The target was a DUF4936 domain-containing protein from Orrella marina, or possibly a single domain of it. Its binding site comprised a helical face rich in glutamates and a neighbouring strand.

Target sequence: MGTGRTCKGACRVFLFVYYKFIAQAYPSIATQLAELETTVHERFPEVSIRLLRRPEADSSGQQTWMEMYEIQGRDLPGLQSLLSELVDRLGLPPKRAIEVFIAPGE

Starting nanobody sequence: QVQLVESGGGLVRPGGSLRLSCAASGSNSIFYVMGWYRQAPGKQRELVARIYINGTTTYADSVKGRFTISRDNAKNAVYLQMNSLKPEDTAVYYCNALYRNGVSKLYWGQGTQVTVSS

Co-folded model of the target and the binder:
Amino acid sequence: MGTGRTCKGACRVFLFVYYKFIAQAYPSIATQLAELETTVHERFPEVSIRLLRRPEADSSGQQTWMEMYEIQGRDLPGLQSLLSELVDRLGLPPKRAIEVFIAPGE
Amino acid sequence: QVQLVESGGGLVRPGGSLRLSCAASGSNSIFYVMGWYRQAPGKQRELVARIYINGTTTYADSVKGRFTISRDNAKNAVYLQMNSLKPEDTAVYYCNALYRNGVSKLYWGQGTQVTVSS
């Protein structure tokens, strides 16, 4: 059924991961995230990654960063497994919002 | 557009030294992390060393104390000084570089052969 609820292995999948953190609690986050990016690119050579952040911390001092991944649908389970492992191993912010999208015509 | 070119490989006897160089062309951007990897015949490619834009370095345990990674941001280049070379260091050495400007991209070089042999 072509309602867009499932992604066949060849379709493009968009994974959005975002989280909040206090900068002082994560002083090495940019370097640790670069290690994650390098590892993800090595494992999934076709992946597209964008890194974004809100321009300013919120009123409670929390920064918000977003990781945007574009990948073939067949690779999504492996990507999510690798990301979970890397977040734990690298000590990245563990509480994350994770959203999966595909194009409406899928 | 971005091309990484390794040089400095060759044949050397055990205990010798080599200096690998990798220069990036096609971009004026400073790469967030640059690294060296190696692949021996029949083995998986493995990390040797990384150097981050802030100067932080990491090394594989097998090369600590013998290899030193450095970078020259003005030249968009990364170097690997390899001292006290052993036959088990024989491999094709690849550099890579992580570009970051909204978009994150990893570029690989074509590799340079290092052979440590009597």

All structures and binding outcomes described here were computed, not measured. Residues are numbered sequentially along each chain, not by an antibody scheme.

Initially, the binder's CDR1 and CDR2 lay near target Thr31, binder Tyr37 and Arg50 engaged target Glu42, and CDR3 spanned helix and strand. Each step mutated the best design so far, called the parent.

## Step 1: Positions 32 and 54

For the variant combining tyrosine 32 to proline and asparagine 54 to aspartate, predicted affinity was higher, and it became the parent. Pro32 gave up the tyrosine's packing on target Ala30 and Ala34, and CDR3 lost some backbone hydrogen bonds. New hydrogen bonds, from binder Asp54 to target Thr31 and binder Tyr52 to target Glu35, may have outweighed these losses.

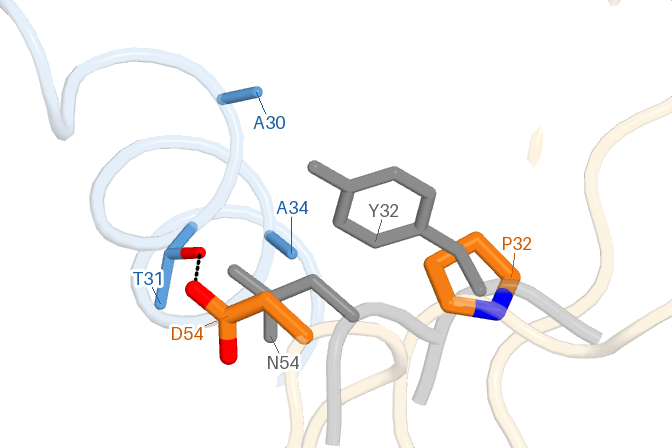
Tyrosine 32 to proline and asparagine 54 to aspartate, with old side chains gray, new ones orange, and target Ala30, Thr31 and Ala34 blue. Throughout, dashed lines are the polar contacts of just the one model drawn; the description keeps to bonds found in a majority of the models.

## Step 2: Positions 52 and 103

With tyrosine 52 to phenylalanine and valine 103 to proline, predicted affinity went up, and both mutations were kept. Phe52 still covered target Thr31, Ala34 and Glu35, without the hydroxyl's hydrogen bond, while binder Arg50 gained one to target Thr39. Pro103 remained against target Arg50 and may have stiffened CDR3.

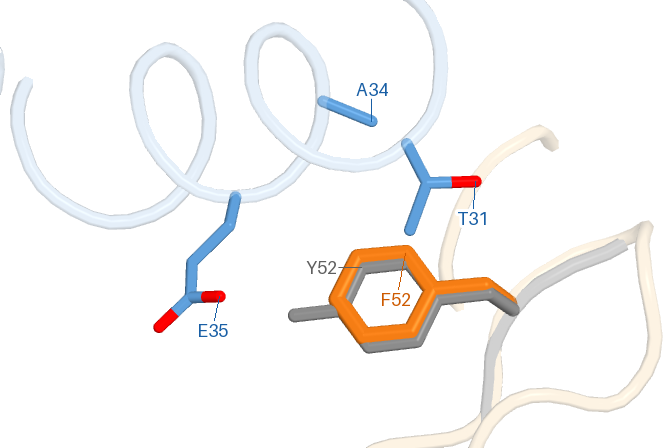
Tyrosine 52 to phenylalanine, beside target Thr31, Ala34 and Glu35.

## Step 3: Positions 52 and 106

Once phenylalanine 52 to alanine and leucine 106 to phenylalanine were introduced, binding was expected to decrease sharply, so the parent stayed. Ala52 only grazed target Thr31, whereas Phe106 retained the leucine's contacts with target Thr38, His41 and Glu42. The missing ring was a plausible cause, though not an isolated one.

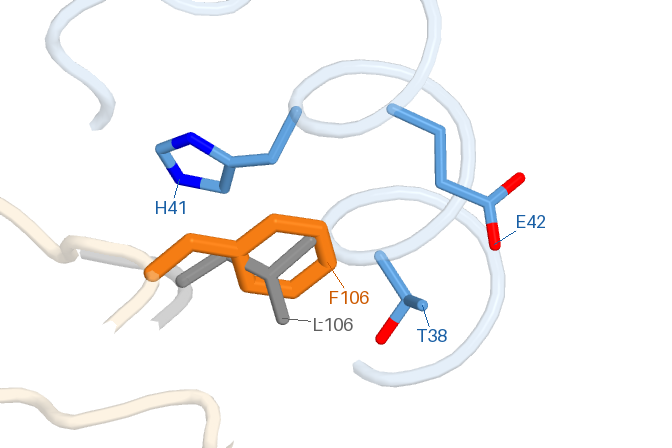
Leucine 106 to phenylalanine, beside target Thr38, His41 and Glu42.

## Step 4: Positions 52 and 98

Here phenylalanine 52 to tyrosine and leucine 98 to glutamate were examined. Predicted binding was greatly diminished, and no reliable complex emerged. Tyrosine had been accommodated earlier, which cast suspicion on Glu98: it replaced a leucine resting on target Ala34 and Glu37, and would have brought like charges together.

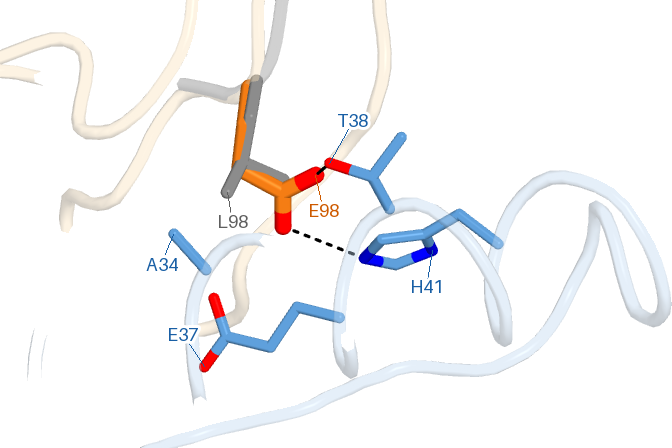
Leucine 98 to glutamate, with target Ala34, Glu37, Thr38 and His41.

## Step 5: Positions 52 and 54

The variant with phenylalanine 52 to methionine and aspartate 54 to serine had lower predicted affinity than the parent. Met52 reached target Thr31 and Glu35 but not Ala34, and Ser54 lacked the hydrogen bond to target Thr31. Either loss could have loosened CDR2's hold.

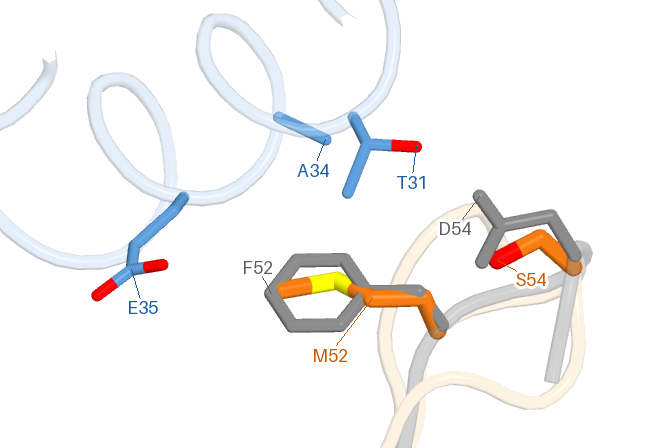
Phenylalanine 52 to methionine and aspartate 54 to serine, near target Thr31, Ala34 and Glu35.

## Step 6: Positions 52 and 102

Mutating phenylalanine 52 to valine and glycine 102 to arginine sent computed affinity far down. The smaller Val52 lost contact with target Ala34. Arg102 made a backbone hydrogen bond to target Arg50, but may have cost the loop useful flexibility while placing positive charges close together.

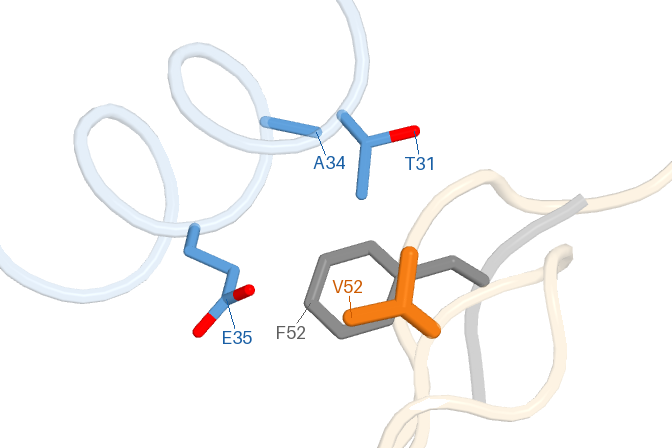
Phenylalanine 52 to valine, beside target Thr31, Ala34 and Glu35.

## Step 7: Positions 32 and 54

With proline 32 to alanine and aspartate 54 to serine in place, binding was expected to decrease. Ala32 lost the proline's faint contact with target Ala34, and Ser54 again made no hydrogen bond to target Thr31. This repetition suggested that the aspartate mattered, although serine was never tested alone.

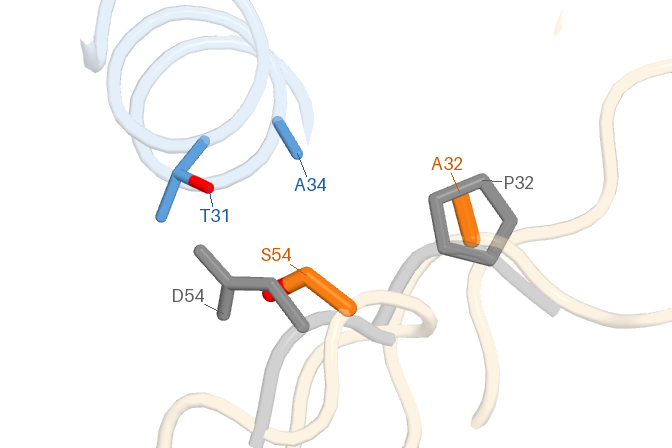
Aspartate 54 to serine and proline 32 to alanine, near target Thr31 and Ala34.

## Step 8: Positions 52 and 106

This step examined phenylalanine 52 to leucine and leucine 106 to aspartate. Predicted binding was much weakened, and the binder's placement became uncertain. Besides the loss of the ring, a likely burden was Asp106, which would have put negative charge where leucine had covered target Thr38, His41 and Glu42.

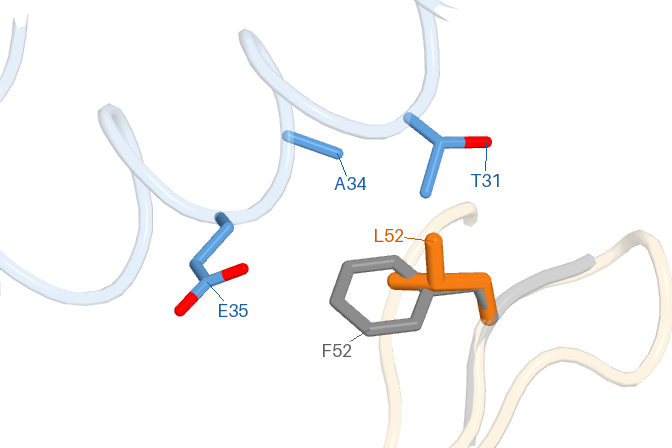
Phenylalanine 52 to leucine, laid onto the parent's pose, with target Thr31, Ala34 and Glu35.

## Step 9: Positions 52 and 105

For phenylalanine 52 to tryptophan with lysine 105 to tyrosine, modelled affinity was lower than the parent's. Trp52 hydrogen-bonded to the backbone of target Thr31 but left target Ala34, so the larger ring may have fitted less well. Binder residue 105 merely brushed target His41 in both designs.

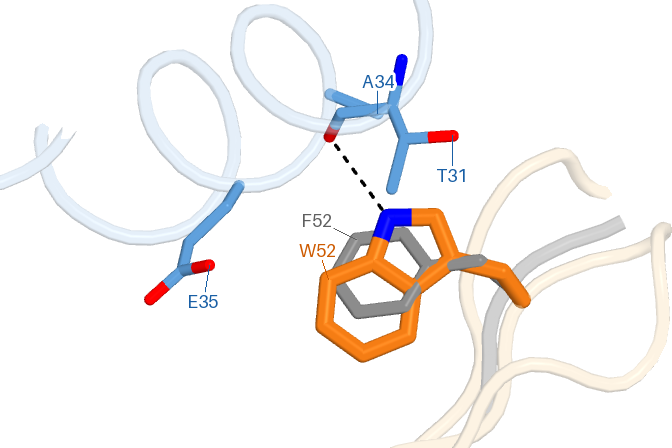
Phenylalanine 52 to tryptophan, beside target Thr31, Ala34 and Glu35.

## Step 10: Positions 52 and 104

With phenylalanine 52 to tyrosine and serine 104 to leucine, predicted affinity fell steeply, and no dependable binding mode remained. Ser104 had hydrogen-bonded to target Glu37, His41 and Ile49, linking helix and strand. Since tyrosine had fitted before, the bulky leucine, which lacks a hydroxyl, was the likelier cause.

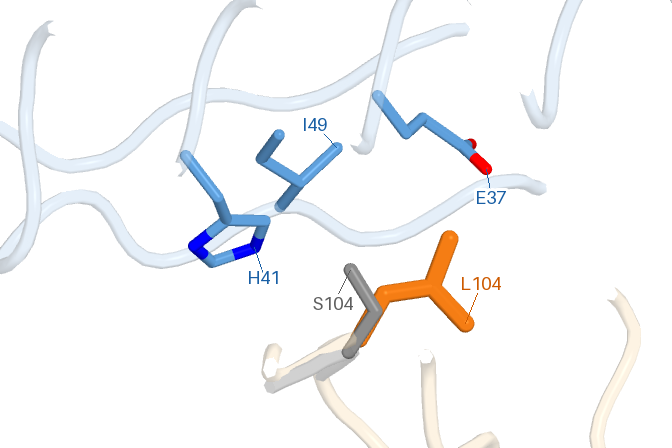
Serine 104 to leucine, with target Glu37, His41 and Ile49.

## Step 11: Positions 50 and 100

Once arginine 50 to alanine and arginine 100 to lysine were introduced, binding was expected to decrease greatly. Binder Arg50's salt bridges to target Glu35 and Glu42 vanished, as did binder Tyr37's hydrogen bond to the latter. Lys100 preserved the salt bridge to target Glu37, pointing to position 50 as the probable liability.

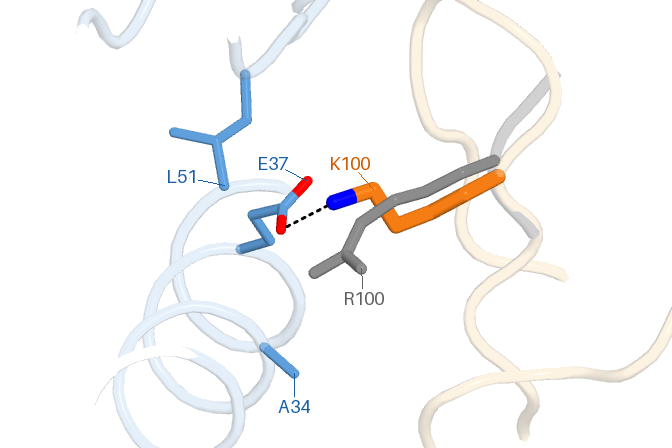
Arginine 100 to lysine, near target Ala34, Glu37 and Leu51.

## Step 12: Positions 98, 102 and 105

Here leucine 98 to tyrosine, glycine 102 to glutamine and lysine 105 to threonine were examined. Together they greatly diminished predicted binding. Tyr98 left target Ala34 and hydrogen-bonded to target Glu37, while binder Ser104 lost its own bond there, suggesting crowding. Gln102 added contacts with target Arg50 and Leu51 without rescuing the variant, and Thr105 stayed peripheral.

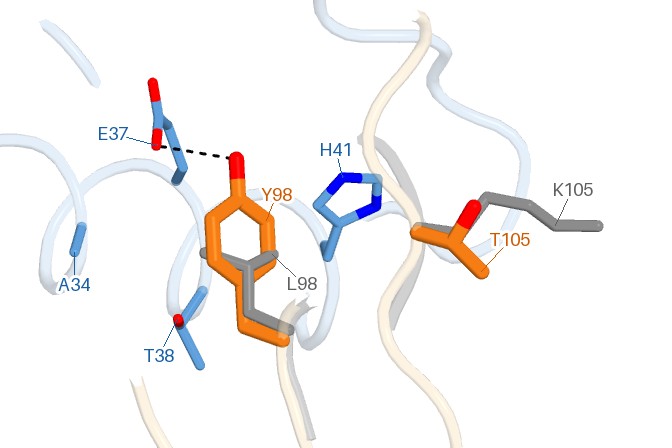
Leucine 98 to tyrosine and lysine 105 to threonine, near target Ala34, Glu37, Thr38 and His41.

## Step 13: Positions 54 and 102

The variant with aspartate 54 to phenylalanine and glycine 102 to asparagine had far lower predicted affinity and could not be placed reliably. A phenylalanine side chain could not replace the hydrogen bond to target Thr31. Every replacement of binder Gly102 had also coincided with a large decline, so both mutations were suspect.

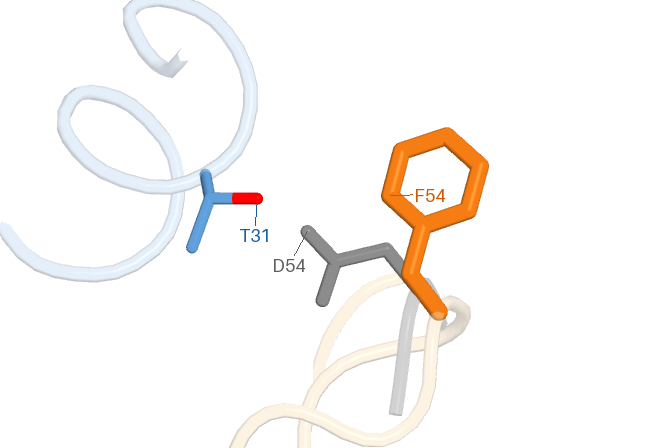
Aspartate 54 to phenylalanine, laid onto the parent's pose, with target Thr31.

## Step 14: Positions 50 and 100

Mutating arginine 50 to alanine and arginine 100 to leucine sent predicted affinity sharply down, leaving no trustworthy complex. These binder arginines had paired with target Glu35, Glu42 and Glu37. Their neutral replacements presumably left that acidic face short of opposing charge.

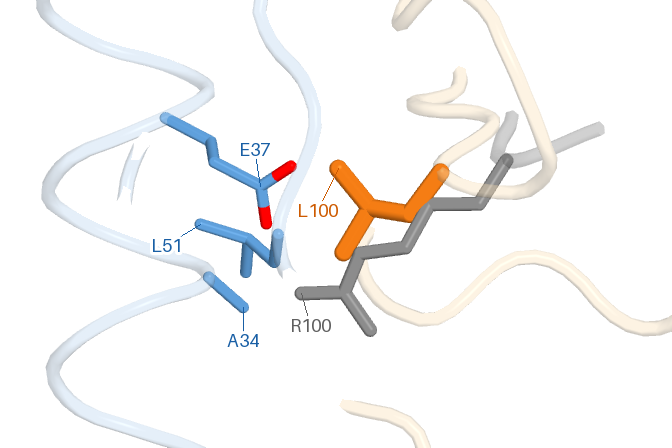
Arginine 100 to leucine, laid onto the parent's pose, with target Ala34, Glu37 and Leu51.

## Step 15: Positions 30, 33 and 58

Once isoleucine 30 to proline, valine 33 to alanine and threonine 58 to lysine were combined, binding was expected to increase, and this variant became the parent. Lys58 formed a salt bridge with target Glu35, where threonine had made no lasting contact. Ala33 only skimmed target Ala34 and Thr38, and Pro30 stayed off the interface. The new charge pair offered the simplest explanation, though it was not isolated.

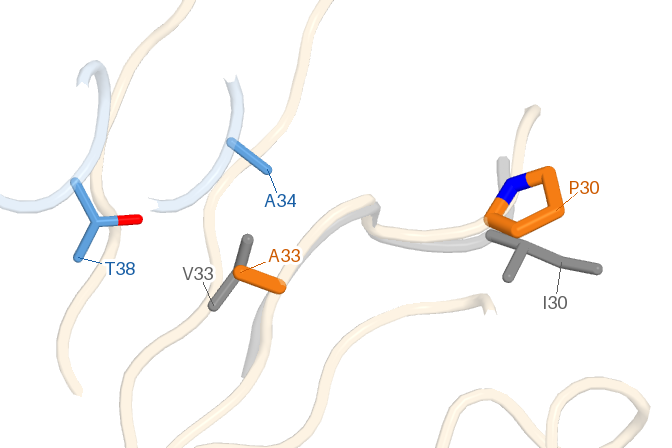
Valine 33 to alanine and isoleucine 30 to proline, with target Ala34 and Thr38.

## Step 16: Positions 96 and 104

This step examined asparagine 96 to histidine and serine 104 to arginine. Predicted binding was greatly reduced, with no convincing orientation on the target. Despite its complementary charge, arginine was probably too large for the serine's place among target Glu37, His41 and Ile49. Binder Asn96 had made no stable contact, but its replacement might have disturbed CDR3.

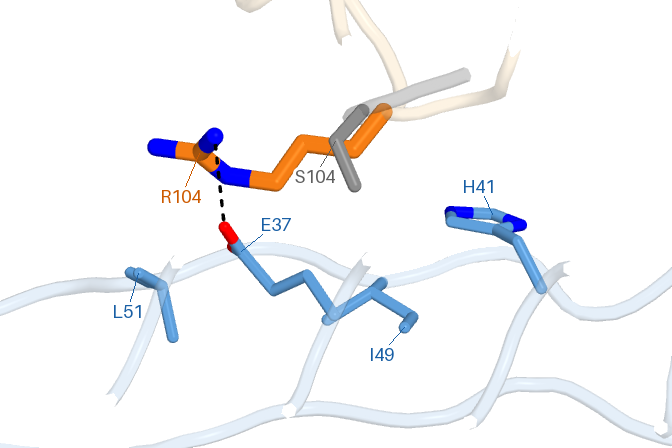
Serine 104 to arginine, with target Glu37, His41, Ile49 and Leu51.

## Step 17: Positions 57, 99 and 101

For threonine 57 to isoleucine, tyrosine 99 to leucine and asparagine 101 to valine, predicted affinity was lower than the parent's. None of these positions consistently touched the target before or after, and the contacts did not explain the decline.

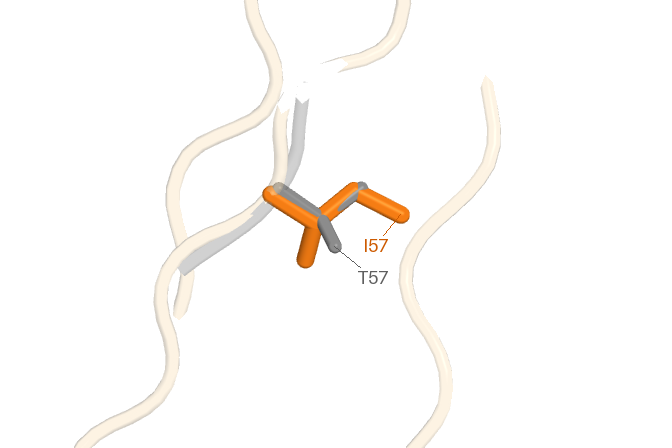
Threonine 57 to isoleucine, with no target residue close enough to be drawn.

## Step 18: Positions 28 and 57

With asparagine 28 to aspartate and threonine 57 to isoleucine, predicted affinity stayed about level, and the parent was retained. Neither position engaged the target. The apparent tolerance of Ile57 suggested that the preceding decline arose at binder position 99 or 101.

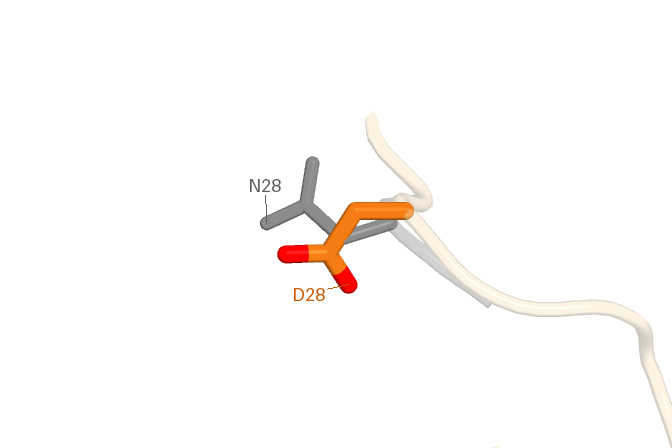
Asparagine 28 to aspartate, with no target residue near enough to show.

## What the target favored

The best design came from step 15 and was predicted to bind far better than the starting nanobody, with a confidently modelled interface. It carried Pro30, Pro32, Ala33, Phe52, Asp54, Lys58 and Pro103.

Final sequence: QVQLVESGGGLVRPGGSLRLSCAASGSNSPFPAMGWYRQAPGKQRELVARIFIDGTTKYADSVKGRFTISRDNAKNAVYLQMNSLKPEDTAVYYCNALYRNGPSKLYWGQGTQVTVSS

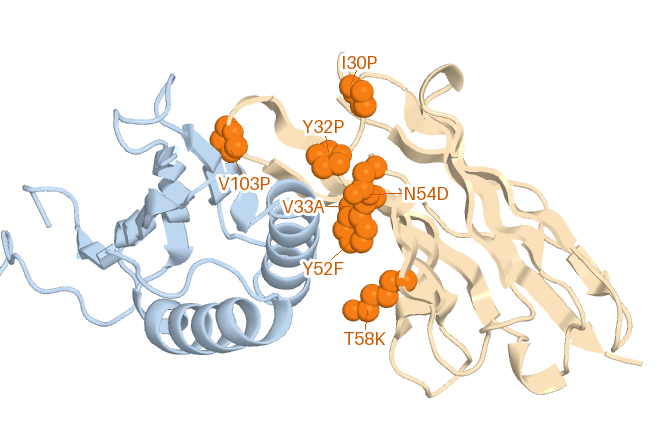
The final complex, with the target pale blue, the binder pale orange and side chains differing from the start as orange spheres.

Although mutations always came in groups, the predictions broadly favored positive charge facing the target's glutamates: binder Arg50 near Glu35 and Glu42, Lys58 at Glu35, and Arg100 at Glu37. They also favored well-sized hydrophobic side chains, with binder Phe52, Leu98 and Leu106 along the helix and Pro103 against target Arg50. The preferred hydrogen-bonding partners were binder Asp54 for target Thr31, the unvaried Tyr37 for target Glu42, and the small Ser104 for target Glu37, His41 and Ile49.

In the binder, the predictions argued against acidic residues at 98 or 106, bulkier ones at 98 or 104, smaller or larger substitutes for Phe52, and the loss of Arg50, Asp54 or Gly102.